The target was coenzyme A pyrophosphatase from a Flavobacteriaceae bacterium.

Target sequence: MQFHSFLEFVPKIQELPLPGLSEQLTMAPAMRKQLLEKSIINPKNAAVICLFYKGIQGETSFYLIRRSSYPGVHSNQVGFPGGQIDPSDQTPWDAAKRELWEELGISPQQITQIRKITPLYIPPSHFWVDCFLAYSTSKIKLNLDPNEVKEVISVSLVELINIKNSFTDQLENNGNKTPIYILSDNTVWGATAMILAEIKSIILKVLN

Starting nanobody, numbered sequentially along the chain: EVQLVESGGGLVQAGGSLRLSCVASGITVSNHPIAWYRQPPGNERDWVATIYGLVRAYADSVKGRFTVSRDNAKNTLYLQMNSLEPEDTATYYCWDKAREIWGQGTLVTVSS

Predicted structure:
């Protein structure tokens, strides 16, 4: 999909009834399905952003990141730009914009919000994650924070909408098959894959 | 268009119980996170509880006393409030987290 054609679909994306939890669960690891049955007290809040931009060939693309290695955190995982909401943030959207600036050096003035999509609860870390779709028509110059971001992964929207689910038994350490996406030679699973499942569903519905 | 309508508020004695209802339209309550908030007189809105899928999350102040649930066939959420205290006096709202839409609220008054 060319980026100019994607921009013409933005009003439909903004109005579409969200696919919701049922679509997210298509990519949920087995252990996360079990953990979703628990009551919790005072969960934390985070925000992430799927930023669509014009690729080198005019194609619609978005950023994923591989996070830097840290003990006991989401190290080396592929995810969306974003992070925990802090006291300086007025809204989850403000948090998403701040994290995008801190992690990738993309100015808040360069981006336009499309909409918030279905939030995701992450049981292992006790986070509610607000997920935003956005776009930029500006030329993007990345400035990565090496303490947070090991690499940026550019994914074409065409790659996402044509992807098929794969499975692995090597991620949950319990013999269960984990649903995964392989995107630009990167294994994507867990929360990120669940968010991508809803995004894929939204795009396929607006193309119909 | 998403619409949330709360009901079941009223006057109740301390130590008593009350069940609030939130009827939703334009969304499926089993497929989206819906929260209960409350606004005490002259104060800001405080989060009370959220239900999403099988997850039920609660503020410390209501733990063990309040239970959130839903009836999918009626597209309705419930807040069961037990062991009510005067501090629970507030207008109670349901809130669609995804679209950030509020209901109109229902008043609960707990007399001492």
């Amino acid at each position: 999909m060319q980026f100019h054609s994607f921009l013409e679909f933005v009003p439909k994306i903004q109005e579409l009834p969200l696919p919701g939890l049922s679509e997210q669960l298509t990519m949920a690891p087995a252990m996360r399905k079990q953990l979703l049955e628990k009551s919790i007290i005072n969960p934390k809040n985070a925000a992430v952003i799927c930023l669509f931009y014009k690729g080198i060939q005019g194609e619609t693309s978005f950023y994923l990141i591989r996070r830097s290695s840290y003990p006991g955190v989401h190290s080396n995982q592929v995810g969306f730009p974003g992070g925990q909401i802090d006291p300086s943030d007025q809204t989850p959207w403000d948090a998403a914009k701040r994290e995008l600036w801190e992690e990738l050096g993309i100015s808040p003035q360069q981006i336009t919000q499309i909409r918030k999509i279905t939030p995701l609860y992450i049981p292992p870390s006790h986070f509610w994650v607000d997920c935003f779709l956005a776009y930029s028509t500006s030329k993007i110059k990345l400035n990565l924070d090496p303490n947070e971001v090991k690499e940026v992964i550019s994914v074409s929207l065409v790659e996402l909408i044509n992807i098929k689910n794969s499975f692995t038994d090597q991620l949950e350490n319990n013999g269960n098959k984990t649903p995964i996406y392989i995107l630009s030679d990167n294994t994507v699973w867990g929360a990120t894959a669940m968010i991508l499942a809803e995004i894929k569903s939204i795009i396929l519905k607006v193309l119909n | 268009e998403v619409q949330l309508v709360e009901s079941g508020g009223g006057l109740v004695q301390a130590g008593g119980s009350l069940r609030l209802s939130c009827v939703a339209s334009g969304i499926t309550v089993s497929n989206h996170p819906i929260a209960w908030y409350r606004q005490p007189p002259g104060n800001e809105r405080d989060w009370v509880a959220t239900i999403y899928g099988l997850v039920r999350a609660y503020a410390d102040s209501v733990k063990g006393r309040f239970t959130v649930s839903r009836d999918n066939a009626k597209n309705t959420l419930y807040l069961q409030m037990n062991s009510l205290e005067p501090e629970d006096t507030a207008t109670y709202y349901c809130w669609d987290k995804a679209r950030e839409i509020w209901g109109q609220g229902t008043l609960v008054t707990v007399s001492s």

Every structure and outcome here was computed rather than measured, with the effect of each swap inferred from a predicted complex.

## Trial 1: Positions 54 and 99

We began with two swaps in the binder, Leu54 to Ser in CDR2 and Arg99 to Tyr in CDR3. Leu54 had rested against target Glu37, while Arg99 had hydrogen-bonded to the backbone of target Leu16, close to target Arg115.

One would expect this variant to bind more tightly than the starting design, and it became our incumbent, the best design so far. Ser54 found no lasting partner, but Tyr99 lay against target Leu18 and hydrogen-bonded to its backbone. Removing a positive charge near Arg115 may have helped, though the swaps were not tested separately.

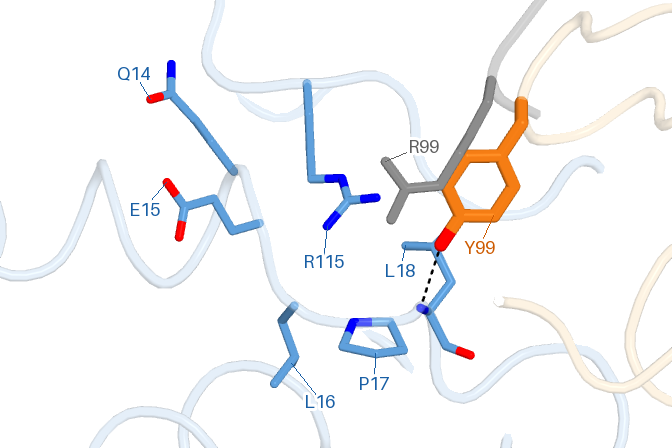
Arg99 to Tyr near target Leu16, Leu18 and Arg115, with the old side chain gray, the new one orange and target residues blue. Only one of the repeated predictions is pictured each time, with dashes for its possible hydrogen bonds; the discussion ignores those that don't recur across predictions.

## Trial 2: Positions 52 and 99

Next came Tyr52 to Phe in CDR2, together with Tyr99 to Phe. Tyr52 had nestled among target Leu21, Tyr121 and Trp128, and Tyr99 had held target Leu18.

The variant was predicted to be a much weaker binder than the incumbent, which stayed. No reliable arrangement of the complex emerged. Each swap removed only a hydroxyl, so perhaps at least one of those groups mattered.

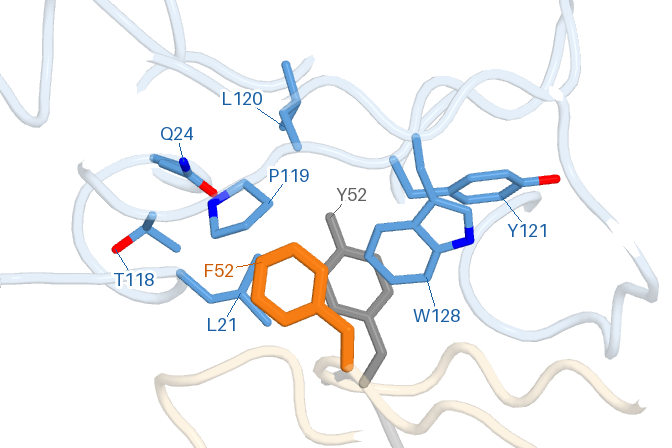
Tyr52 to Phe among target Leu21, Gln24, Tyr121 and Trp128.

## Trial 3: Positions 55 and 98

Here the binder took Val55 to Trp and Ala98 to Asp. Val55 had touched target Leu36 and Ile40, and Ala98 had sat against target Pro119.

The pair was computed to disfavor complex formation strongly, and it was dropped. The model could not place this binder with confidence. A bulky ring might have crowded the CDR2 contact, or a charge might have been unwelcome beside the proline.

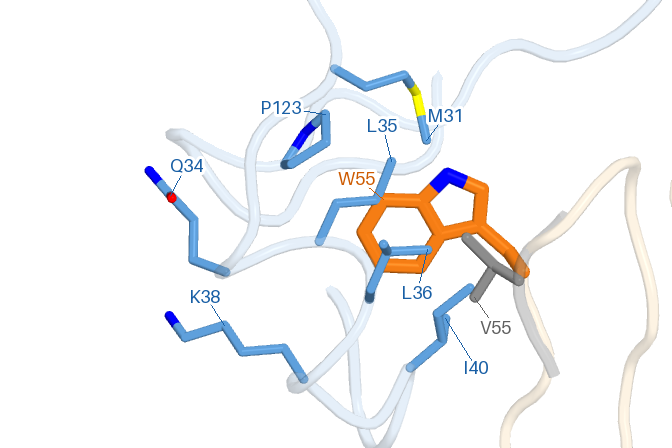
Val55 to Trp, laid onto the earlier design's pose, near target Leu36 and Ile40.

## Trial 4: Positions 31 and 99

This trial combined Asn31 to Asp in CDR1 with Tyr99 to Phe. Asn31 had hydrogen-bonded along target Pro19, Leu21 and Ser22, while Tyr99 had engaged target Leu18.

Relative to the incumbent, the variant was predicted to bind far worse, so neither swap was kept. Its position on the target was uncertain. Aspartate cannot donate side-chain hydrogen bonds to backbone carbonyls as asparagine can, but the missing Tyr99 hydroxyl was also a suspect.

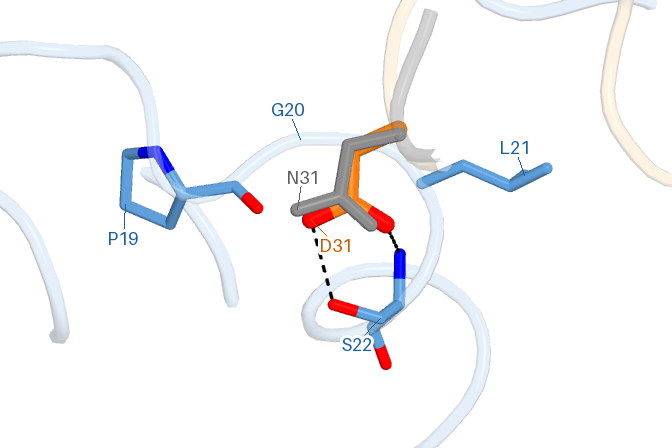
Asn31 to Asp beside target Pro19, Gly20, Leu21 and Ser22.

## Trial 5: Position 55

Now for a single swap, Val55 to Thr. The valine had leaned on target Leu36 and Ile40.

One would expect this variant to bind about as tightly as the incumbent, which remained in place. Thr55 only grazed target Leu35, suggesting that the valine's contacts had contributed little.

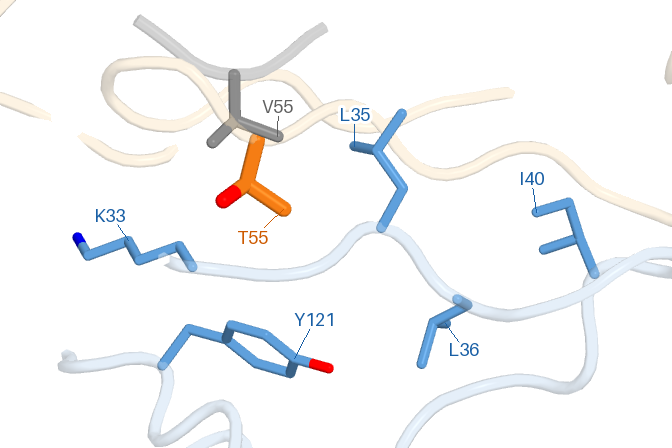
Val55 to Thr near target Leu35, Leu36 and Ile40.

## Trial 6: Position 97

In CDR3, we turned to Lys97 to Phe. The lysine had lain across target Pro119 and Trp128, its backbone hydrogen-bonded to target Lys116.

This variant was modelled as a far weaker binder and was set aside. With no dependable pose to inspect, we could only infer that a rigid, bulky ring suited this spot less well than a flexible, charged chain.

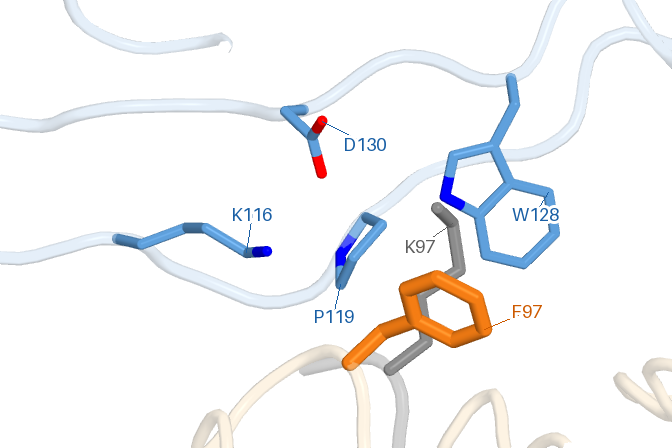
Lys97 to Phe near target Lys116, Pro119, Trp128 and Asp130.

## Trial 7: Position 100

The next swap was Glu100 to Asp. The binder's glutamate had formed a salt bridge with target Lys116.

The change was predicted to leave complex formation about unaffected, and the incumbent stood. The shorter Asp100 kept no consistent contact, so that salt bridge was apparently dispensable, as those exposed to water often are.

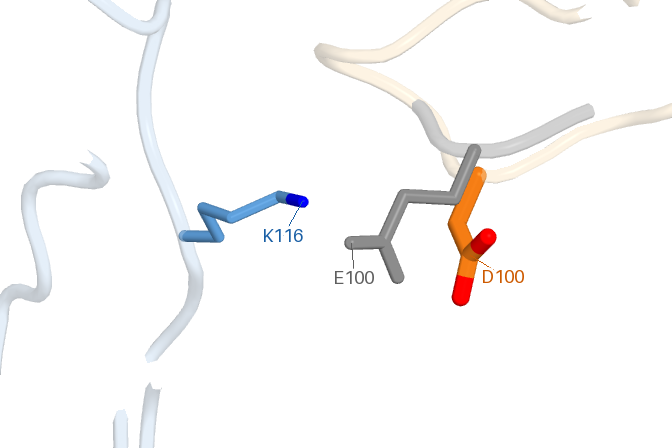
Glu100 to Asp beside target Lys116.

## Trial 8: Positions 52 and 99

This trial paired Tyr52 to Asp with Tyr99 to Arg. The first tyrosine had contacted target Leu21, Tyr121 and Trp128, and the second target Leu18.

Against the incumbent, this variant was expected to bind much worse and was discarded. The model settled on no trustworthy complex. Both swaps put charges where rings had covered nonpolar surface, which may have been costly at either site.

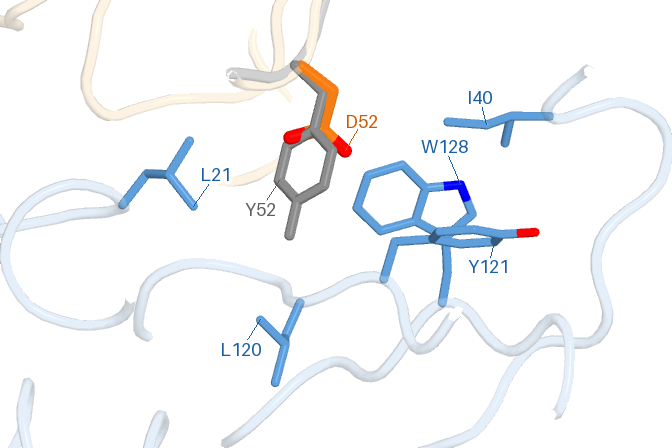
Tyr52 to Asp, laid onto the earlier design's pose, near target Leu21, Tyr121 and Trp128.

## Trial 9: Position 97

Then came Lys97 to Arg. The lysine had contacted target Pro119 and Trp128, with a backbone hydrogen bond to target Lys116.

One would expect this variant to bind more tightly, and it became the incumbent. Arg97 kept those contacts and added a salt bridge to target Asp130 and a hydrogen bond to target Asn45. Its long reach and forked tip plausibly served both partners, despite the like charge of Lys116 nearby.

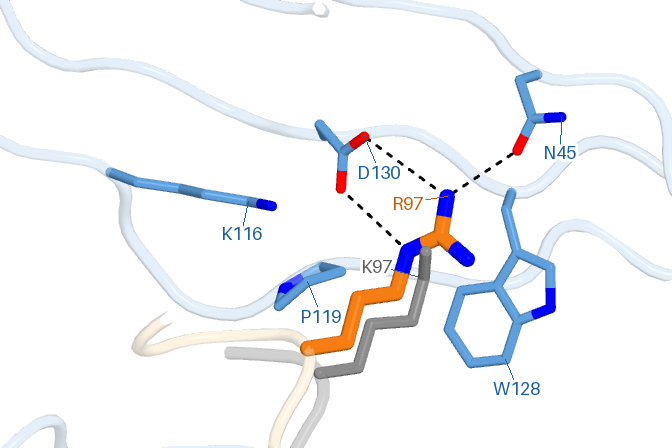
Lys97 to Arg near target Asn45, Trp128 and Asp130.

## Trial 10: Position 97

We followed with Arg97 to Met. The arginine had reached past target Pro119 and Trp128 to Asn45 and Asp130.

The methionine variant was a weaker predicted binder, so arginine stayed. Met97 still touched Trp128 and kept the backbone bond to target Lys116, but lost both polar partners at the tip. Length alone did not seem to be enough.

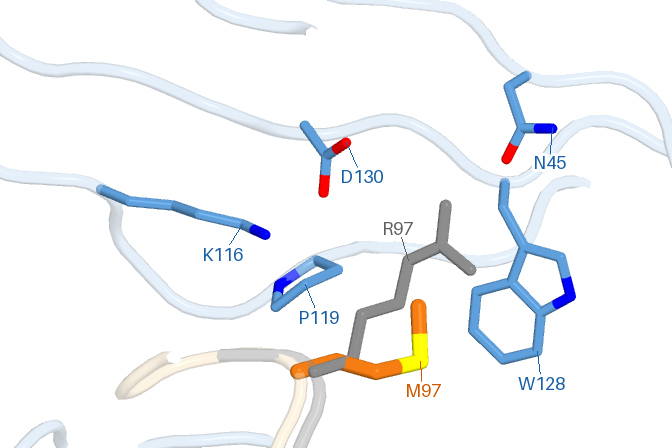
Arg97 to Met near target Asn45, Trp128 and Asp130.

## Trial 11: Position 97

The next swap, Arg97 to Gly, removed the side chain that had contacted target Asn45, Pro119, Trp128 and Asp130.

It was computed to disfavor complex formation and was not kept. Only the backbone bond to target Lys116 survived. Yet glycine cost less than phenylalanine had, hinting that a poor fit here was worse than an empty space.

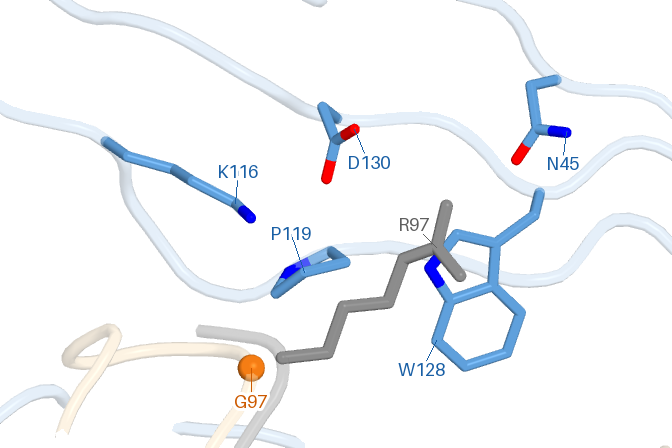
Arg97 to Gly near target Lys116, Pro119 and Asp130.

## Trial 12: Positions 30 and 97

Here Ser30 to Gly in CDR1 accompanied Arg97 to His. Ser30 had just brushed target Leu21, whereas Arg97 had bonded to target Asn45 and Asp130.

This variant was predicted to bind worse than the incumbent, which held. Gly30 still brushed Leu21, and His97 kept only target Pro119 and the backbone bond to target Lys116. The shorter, mostly neutral histidine was the likelier cause, although it was not tested alone.

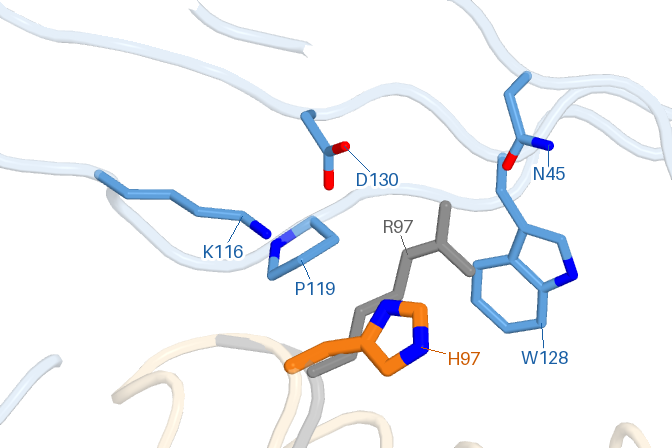
Arg97 to His near target Asn45, Pro119 and Asp130.

## Trial 13: Positions 31 and 98

This trial joined Asn31 to Gln with Ala98 to Tyr. Asn31 had bonded along the target from Pro19 to Ser22, and Ala98 had touched target Pro119.

One would expect this variant to bind far more weakly, and both swaps were abandoned. No convincing pose appeared. The longer amide might have overshot its partners, or the tyrosine might have lacked room.

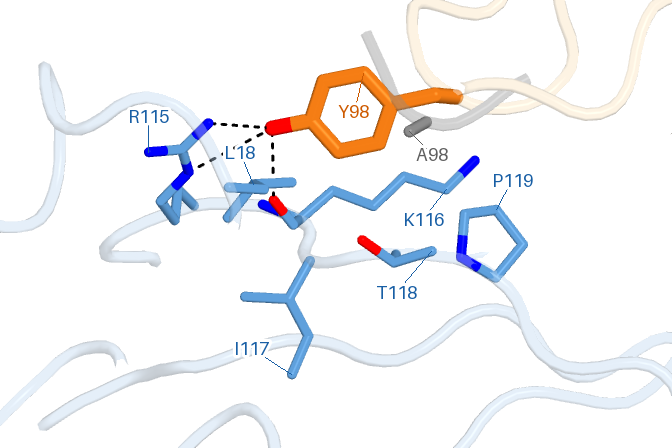
Ala98 to Tyr near target Leu18, Lys116 and Pro119.

## Trial 14: Positions 55 and 57

Back in CDR2, the swaps were Val55 to Ile and Ala57 to Leu. Both old residues had touched target Ile40, and Val55 also target Leu36.

The variant was predicted to be a stronger binder and took over as incumbent. Both new side chains settled against target Tyr121. Slightly larger aliphatic groups probably covered that ring better, though we could not divide the credit.

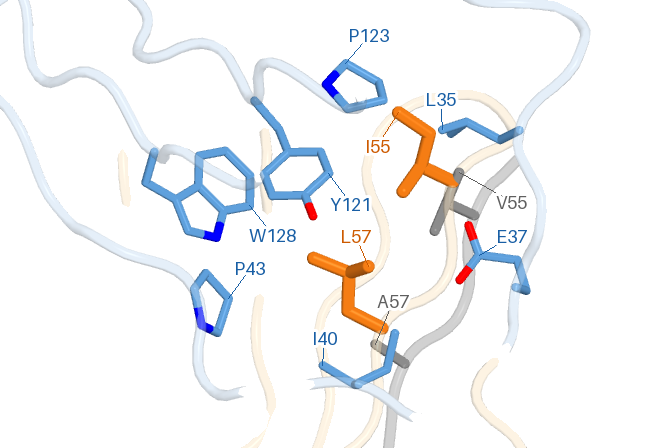
Val55 to Ile and Ala57 to Leu near target Ile40, Tyr121 and Trp128.

## Trial 15: Position 32

In CDR1, the swap was His32 to Phe. The histidine had made only glancing contact with target Leu18.

This change was expected to favor complex formation, and it joined the incumbent. Phe32 pressed against target Leu18, Gly20 and Thr118. A larger, less polar ring presumably buried that patch more completely.

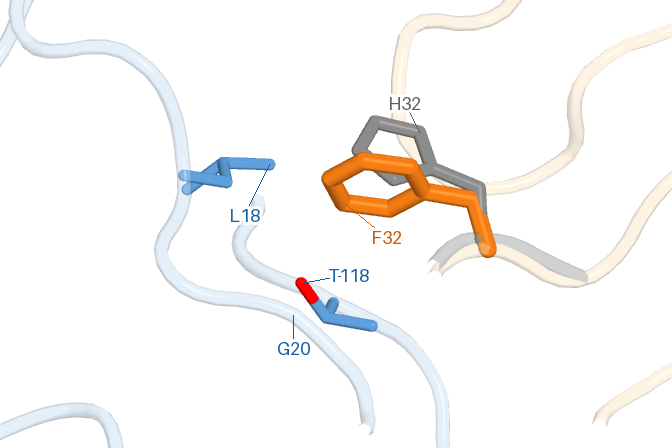
His32 to Phe among target Leu18, Gly20 and Thr118.

## Trial 16: Position 31

Next door, we examined Asn31 to Thr. The asparagine had hydrogen-bonded to the backbone of target Pro19, Leu21 and Ser22, and to the Ser22 side chain.

Relative to the incumbent, the variant was predicted to bind worse, so asparagine remained. Thr31 kept contact with target Gly20 and the backbone-to-backbone bond with Leu21, but lost the side-chain hydrogen bonds. This suggested that the loop needed an amide of just the asparagine's reach.

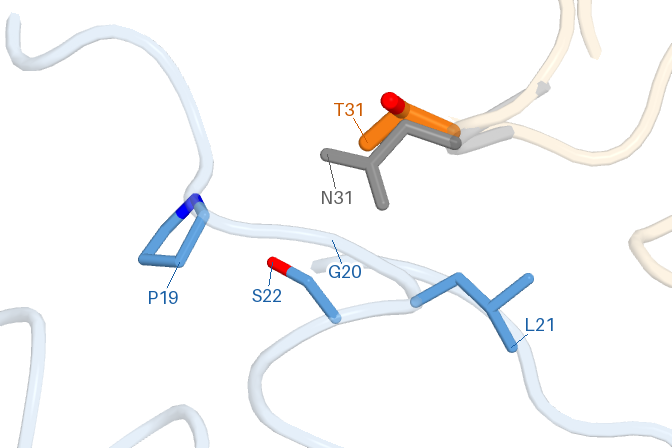
Asn31 to Thr beside target Pro19, Gly20, Leu21 and Ser22.

## Trial 17: Positions 52 and 98

This trial combined Tyr52 to Arg with Ala98 to Leu. Tyr52 had rested on target Leu21 and Trp128, hydrogen-bonding to target Gln24 and the Pro119 backbone. Ala98 had skimmed target Leu18, Lys116, Thr118 and Pro119.

One would expect this variant to bind much more weakly, and the incumbent stayed. Yet Arg52 kept the tyrosine's partners, and Leu98 lay against target Leu18, Lys116, Ile117 and Pro119. Although a few CDR2 and framework contacts slipped, the contacts did not explain so large a drop.

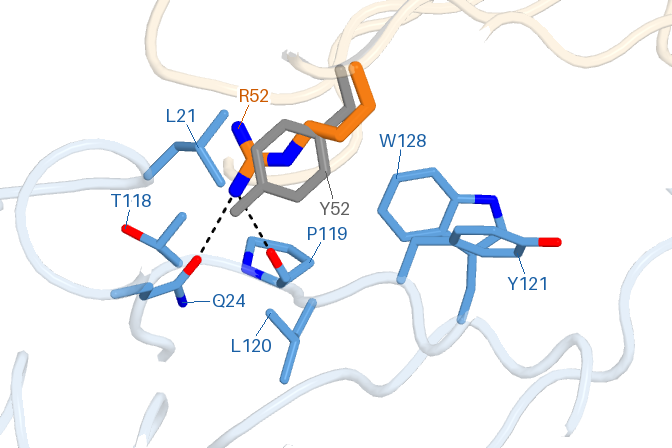
Tyr52 to Arg among target Leu21, Gln24, Pro119 and Trp128.

## The resulting design

The best design overall came from trial 15 and was predicted to bind far better than the start, with a confidently modelled interface. It carried His32 to Phe, Leu54 to Ser, Val55 to Ile, Ala57 to Leu, Lys97 to Arg and Arg99 to Tyr.

Final sequence: EVQLVESGGGLVQAGGSLRLSCVASGITVSNFPIAWYRQPPGNERDWVATIYGSIRLYADSVKGRFTVSRDNAKNTLYLQMNSLEPEDTATYYCWDRAYEIWGQGTLVTVSS

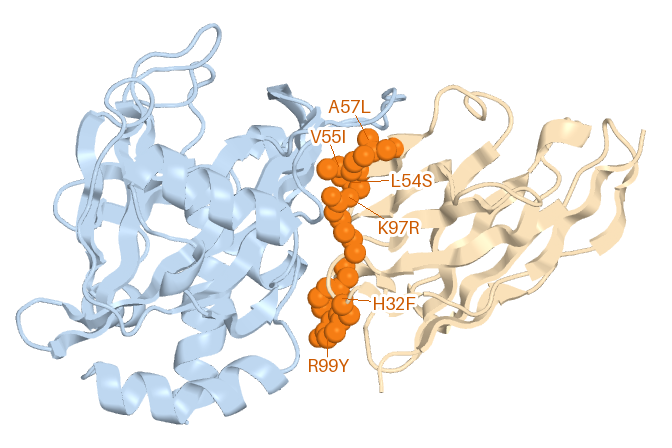
The whole final complex, target pale blue and binder pale orange, with the side chains that differ from the start as orange spheres.

So what did this target want? The predictions favored polar anchors at binder positions 31 and 97: asparagine along the target's Pro19 to Ser22 stretch, and arginine reaching target Asn45 and Asp130. They also favored covering nonpolar surface, with the binder's Phe32 and Tyr99 on target Leu18, its Tyr52 between target Leu21 and Trp128, and its Ile55 and Leu57 on target Tyr121. The binder's Glu100 salt bridge seemed optional.

They argued against shortening or neutralizing binder Arg97, placing a bulky ring there, or replacing binder Asn31. Every variant that replaced the binder's Tyr52 or Tyr99, or enlarged its Ala98, also fared much worse, although each carried a second swap, so those cautions were less certain.